Biochemist: What surface does the binder cover on this target, a bacterial HicB-like antitoxin domain-containing protein? The binder is a nanobody, numbered sequentially along its chain.

The target sequence is: MKRFKQNIYQYTAIFELNEDGGYTVTIPALPGLVTEGKNLLEARKMAIDAISCYIEGLKKIKQEIPKETEVAQMRLTVKV

The starting nanobody is: EVQLVESGGGLVQAGGSLRLSCVASGIFPRLVFVAWYRQPPGNERDWVATIYRDKTEYADSVKGRFTVSRDNAKNTLYLQMNSLEPEDTATYYCWDFGRSIWGQGTLVTVSS

Computed backbone of the complex, before any changes:
Amino acid sequence: MKRFKQNIYQYTAIFELNEDGGYTVTIPALPGLVTEGKNLLEARKMAIDAISCYIEGLKKIKQEIPKETEVAQMRLTVKV
Amino acid sequence: EVQLVESGGGLVQAGGSLRLSCVASGIFPRLVFVAWYRQPPGNERDWVATIYRDKTEYADSVKGRFTVSRDNAKNTLYLQMNSLEPEDTATYYCWDFGRSIWGQGTLVTVSS
Repeated sequence: MKRFKQNIYQYTAIFELNEDGGYTVTIPALPGLVTEGKNLLEARKMAIDAISCYIEGLKKIKQEIPKETEVAQMRLTVKV
Repeated sequence: EVQLVESGGGLVQAGGSLRLSCVASGIFPRLVFVAWYRQPPGNERDWVATIYRDKTEYADSVKGRFTVSRDNAKNTLYLQMNSLEPEDTATYYCWDFGRSIWGQGTLVTVSS
């Protein structure tokens, strides 16, 4: 029986423009992860490194690595 | 900007107790996945305890003596250290896995 490869993880990242003109990145499936970069490319690199560090930390304490469930995004308009 | 600031270190006699605090500040101060490490004089930094959400894990050398906890309302991580031994002498650091940052450290000296 083939073993599933545990070195490949996929997560949705949310990039938000910050007050410095760069991006702040959060990962919904990895609570508490927050990183940033001066531009989109740097923010992406920083997020990948942060995810790797987070996962290594979870392995050290023998916790299950969170798997992302199906994600949907929707813009909602509310009149108040 | 997020910062971690440890406090509560000091000189204590063997068999004594001490409580360390690590306060997070800045725009995203929430502590979700955090740990205590310690660096004995002249040695490398060793893992002590981790809290991840509602789960805790301890190094074998401190199990039963140390307790890690968190107060989310104060964005503070605690380390309660009981039955201290001279081998627990070290600078204690908090680490935030979510932000990949260290605190500055607080010195604990345990005298015999």

Structural biologist: It covers one face of a target helix, including Y54, G57, L58 and I61, and a neighboring loop with P31, G32 and V34. All the structures and binding effects here are computed, and none has been tested by experiment.

Biochemist: What happens with F to Y at position 33, in CDR1? The phenylalanine rests against target Y54, G57, L58 and I61.

Structural biologist: Predicted affinity falls. The tyrosine hydrogen-bonds to the backbone of target Y54 and L58 and loses I61, which binder W47 picks up. Those bonds probably do not repay the cost of burying a hydroxyl on a greasy surface.

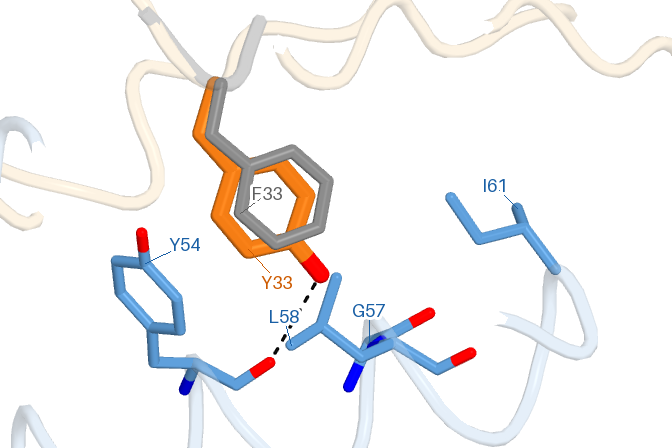
F to Y at position 33 beside target Y54, G57, L58 and I61, with the old side chain gray, the new one orange and target residues blue. The close-ups each come from a single predicted structure, whose polar contacts are dashed; the text goes by what most predictions agree on, which may be fewer bonds.

Biochemist: And R to Q at position 53, in CDR2, where the arginine only grazes target P31?

Structural biologist: Predicted affinity is essentially unchanged, so the arginine stays. Glutamine sits more closely against P31, but this contact seems to matter little.

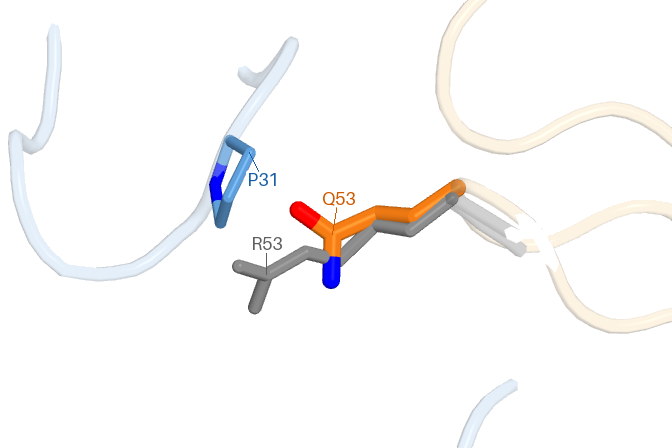
R to Q at position 53, with target P31.

Biochemist: In CDR3, binder G98 makes a backbone-to-backbone hydrogen bond with target V34. What about G to A at position 98?

Structural biologist: That lowers predicted affinity. The bond survives, and alanine adds contacts with target G32 and Y54. With the backbones so close, even a methyl group may crowd the site.

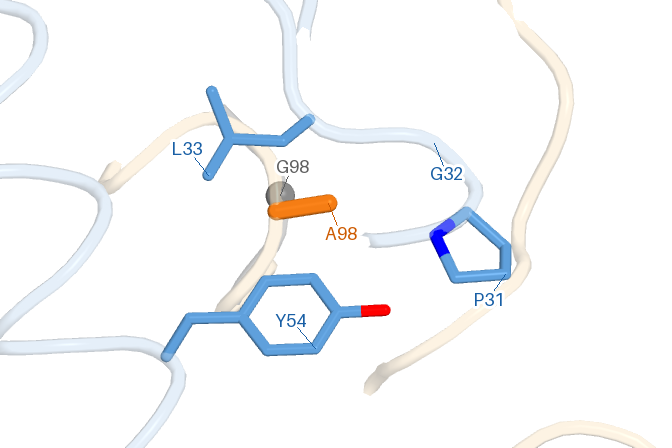
G to A at position 98, with target P31, G32, L33 and Y54.

Biochemist: Binder Y52, in CDR2, meets target Y54, L58, I61 and Q63. How does Y to F at position 52 fare?

Structural biologist: Predicted affinity drops. Phenylalanine keeps the other contacts but loses I61. The hydroxyl may help seat the ring, although it shows no hydrogen bond to the target.

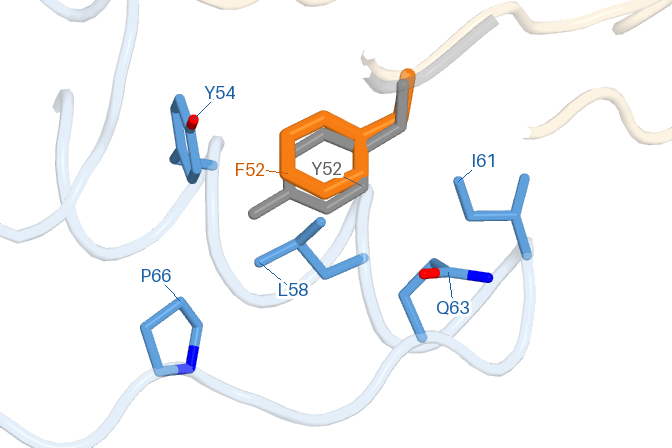
Y to F at position 52, with target Y54, L58, I61, Q63 and P66.

Biochemist: What about E to G at position 57, also in CDR2? The glutamate lies against target I61.

Structural biologist: Predicted affinity rises, making this the best design so far. Glycine hardly reaches I61, but binder W47 now meets it, and binder F97 gains target Y54, while binder Y52 loses Q63. Taking a charged group away from a hydrophobic side chain plausibly lets the surfaces settle together.

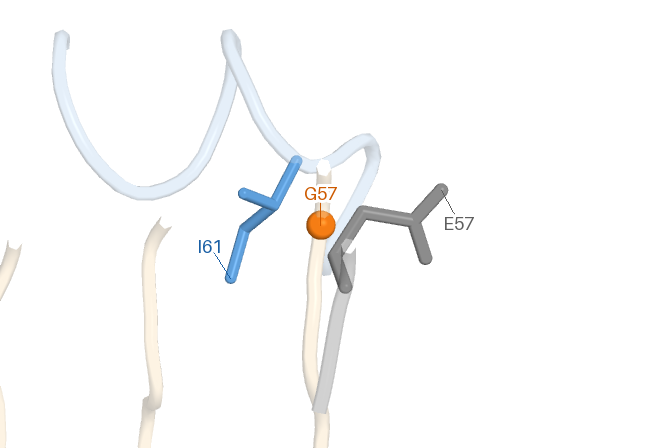
E to G at position 57, with target I61.

Biochemist: With that glycine kept, what does F to L at position 33 do? The ring now touches target Y54, G57 and L58.

Structural biologist: Predicted affinity holds about level, and the swap is not kept. Leucine covers the same residues, though binder W47 loses target I61, and binder Y52 loses both Y54 and I61. An aromatic ring appears dispensable at position 33.

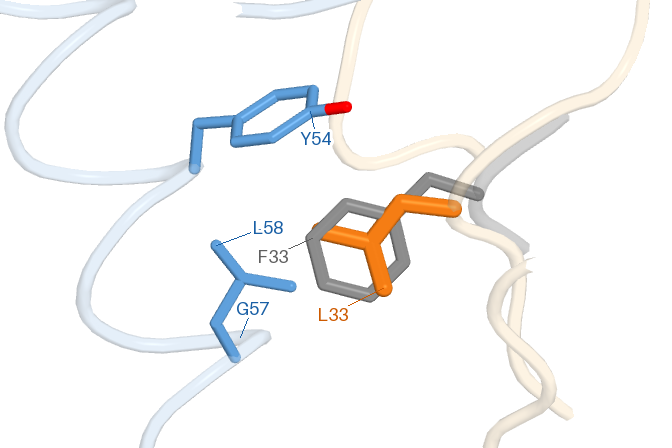
F to L at position 33, with target Y54, G57 and L58.

Biochemist: Binder S100, in CDR3, just brushes target A50. What comes of S to R at position 100?

Structural biologist: A rise in predicted affinity, so arginine joins the glycine in the best design so far. It hydrogen-bonds to target T35 and the backbone of M46, and lies along A50 and C53, though binder F97 loses target Y54. Its long stem likely covers the nonpolar patch while its tip reaches polar partners beyond serine's range.

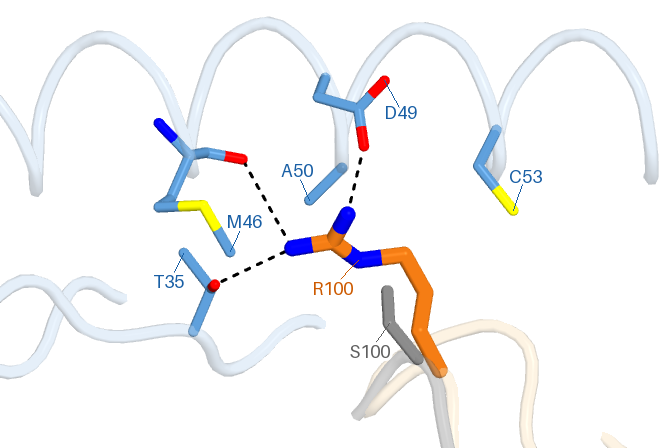
S to R at position 100, with target T35, M46, D49, A50 and C53.

Biochemist: From there, how about F to M at position 33, where the ring still contacts target Y54, G57 and L58?

Structural biologist: There is no real change in predicted affinity, so phenylalanine remains. Methionine keeps those contacts, while binder Y52 loses target Y54. A flexible, nonpolar chain seems an adequate substitute.

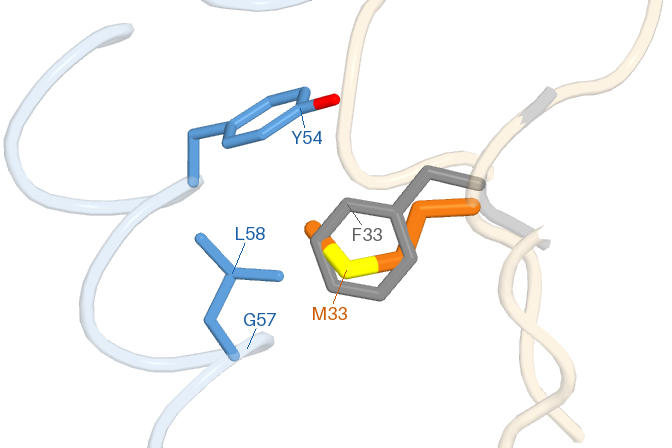
F to M at position 33, with target Y54, G57 and L58.

Biochemist: And R to W at position 100? The arginine bonds to target T35 and M46 and lies over A50 and C53.

Structural biologist: Predicted affinity falls sharply. Tryptophan touches target D49, A50 and C53, but both hydrogen bonds are gone. Bulk alone apparently cannot replace a polar tip that reaches its partners.

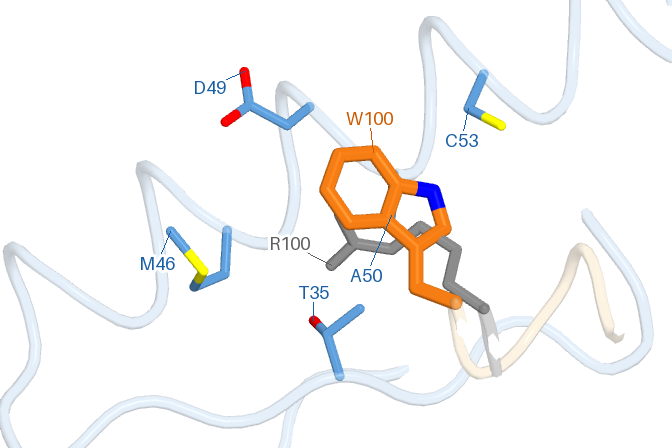
R to W at position 100, with target T35, M46, D49, A50 and C53.

Biochemist: Binder W95, in CDR3, has only a glancing contact with target C53. What does W to A at position 95 do?

Structural biologist: It causes a large fall in predicted affinity. Alanine makes no lasting contact with the target. So light a lost contact hardly explains the result; the tryptophan may support the shape of CDR3.

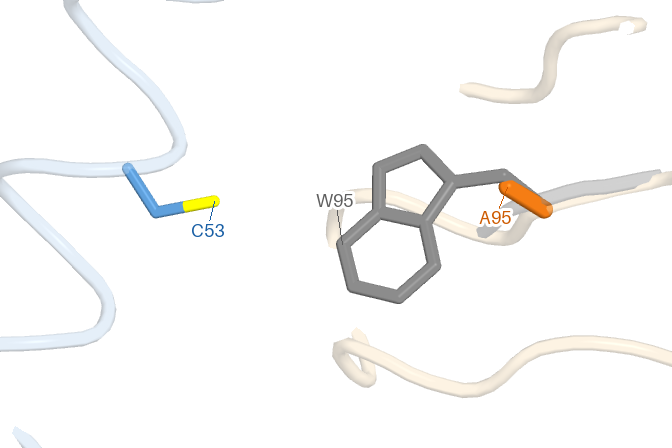
W to A at position 95, with target C53.

Biochemist: What about G to L at position 98, where the glycine's backbone pairs with target V34?

Structural biologist: Predicted affinity drops steeply. The complex has no reliable modeled arrangement, so new contacts cannot be described. Together with the alanine step, this suggests there is little room for any side chain here.

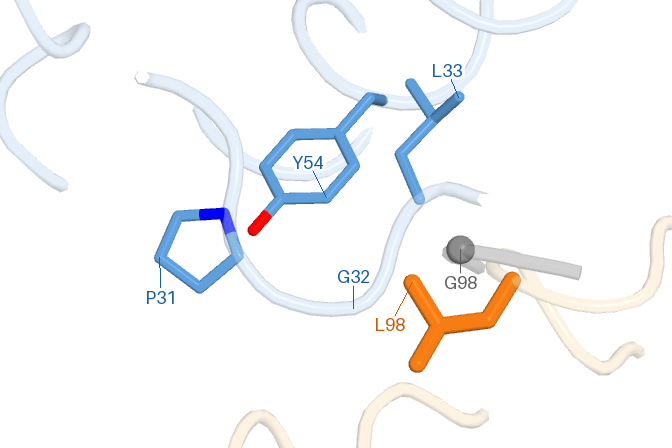
G to L at position 98, with target P31, G32, L33 and Y54.

Biochemist: How does F to W at position 33 turn out, replacing the ring that sits against target Y54, G57 and L58?

Structural biologist: Predicted affinity falls a long way. The nanobody docks differently, with tryptophan touching target A50 and hydrogen-bonding to the backbone of V34. The larger ring system probably cannot fit the original site.

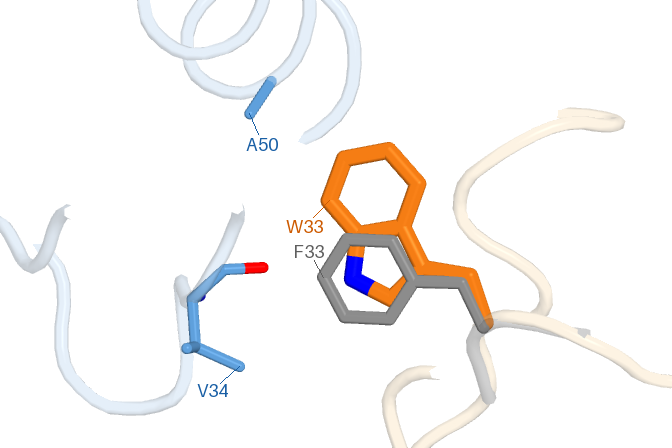
F to W at position 33, with target V34 and A50 and the old binder laid onto the new pose.

Biochemist: Binder G57 scarcely touches target I61. What about G to A at position 57?

Structural biologist: Predicted affinity stays much the same, and glycine is retained. Alanine makes fuller contact with I61. That suggests the earlier gain came from removing glutamate, more than from glycine's flexibility.

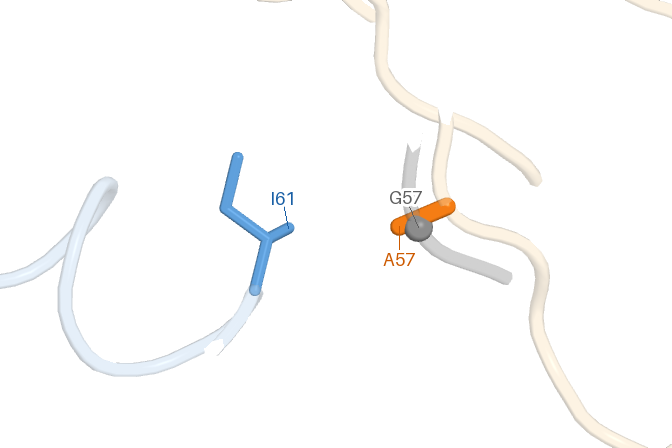
G to A at position 57, with target I61.

Biochemist: With binder G57 and R100 in place, what does F to Y at position 33 do? The phenylalanine's partners are still target Y54, G57 and L58.

Structural biologist: This time the fall in predicted affinity is large. The nanobody shifts to another pose, where tyrosine contacts target V34 and hydrogen-bonds to its backbone. As with tryptophan, a larger and more polar side chain seems poorly suited to the original site.

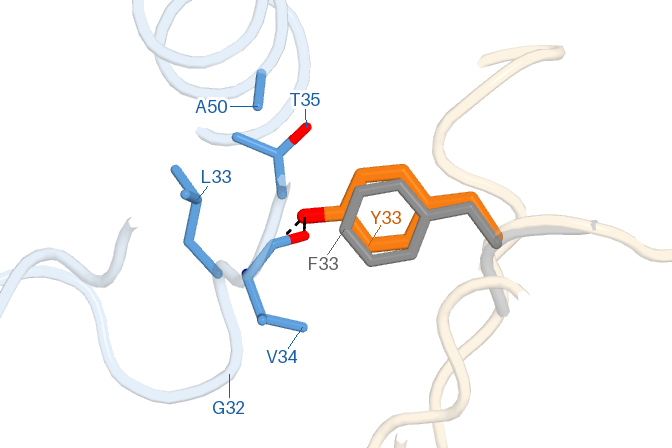
F to Y at position 33, with target G32, L33, V34, T35 and A50 and the old binder laid onto the new pose.

Biochemist: And W to R at position 95, where the tryptophan skims target C53?

Structural biologist: Predicted affinity falls heavily. Arginine skims C53 too, so the contacts do not explain it. Since alanine also fares badly, the broad aromatic surface may be what matters, perhaps within the nanobody itself.

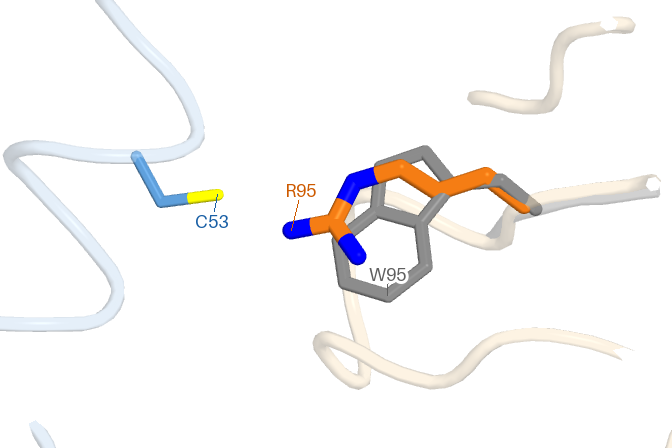
W to R at position 95, with target C53.

Biochemist: What about F to L at position 33 now that binder R100 is present? The ring again starts against target Y54, G57 and L58.

Structural biologist: Predicted affinity rises, and leucine is kept. It holds the same contacts, while binder W47 loses target I61 and binder Y52 loses target Y54. This swap was neutral before the arginine arrived, and the contacts do not explain the difference. Perhaps a smaller side chain fits better once CDR3 is anchored.

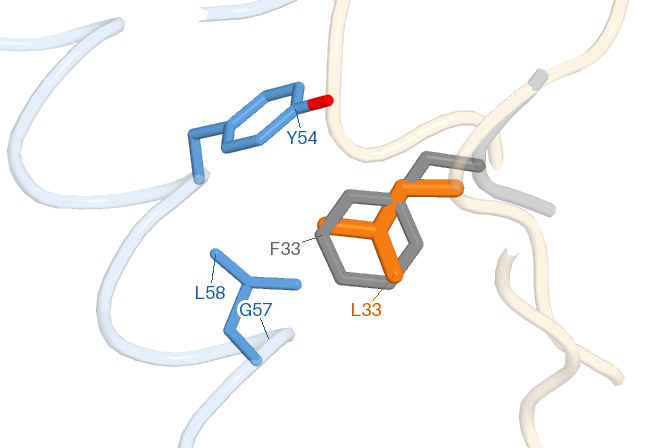
F to L at position 33, with target Y54, G57 and L58.

Biochemist: Which design comes out best overall?

Structural biologist: That one, combining F to L at position 33, E to G at position 57 and S to R at position 100. Its predicted affinity is far above the starting design's, and its interface is modeled with confidence.

Its sequence is: EVQLVESGGGLVQAGGSLRLSCVASGIFPRLVLVAWYRQPPGNERDWVATIYRDKTGYADSVKGRFTVSRDNAKNTLYLQMNSLEPEDTATYYCWDFGRRIWGQGTLVTVSS

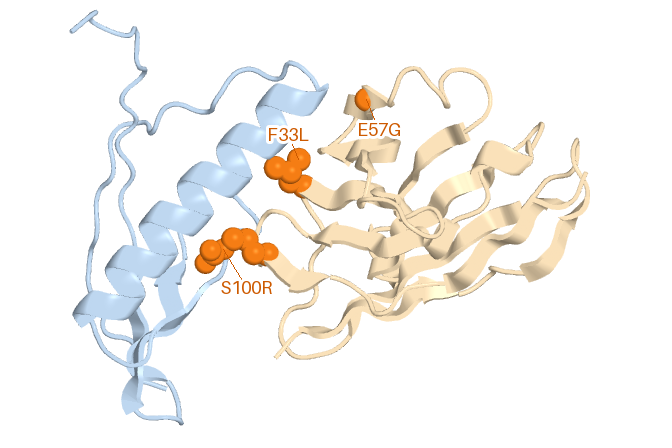
The whole final complex, with the target pale blue, the binder pale orange and the side chains that differ from the start as orange spheres.

Biochemist: So what does this target want from a binder?

Structural biologist: The predictions favor nonpolar cover for the helix, with hydrogen bonds anchoring CDR3 alongside. Binder position 33 suits a medium-sized hydrophobic residue against target Y54, G57 and L58, with leucine best once R100 is present. Position 98 favors glycine, pairing with the backbone of target V34. Position 100 favors arginine, which crosses target D49, A50 and C53 and bonds to T35 and M46. The models also prefer tryptophan at 95, tyrosine at 52, and glycine or alanine at 57. Binder V32, W47, T50, K55 and F97 add contacts but were never varied.

The predictions argue against tyrosine or tryptophan at 33, glutamate at 57, a side chain at 98 and tryptophan at 100. They also caution against replacing W95, however light its contact with the target looks.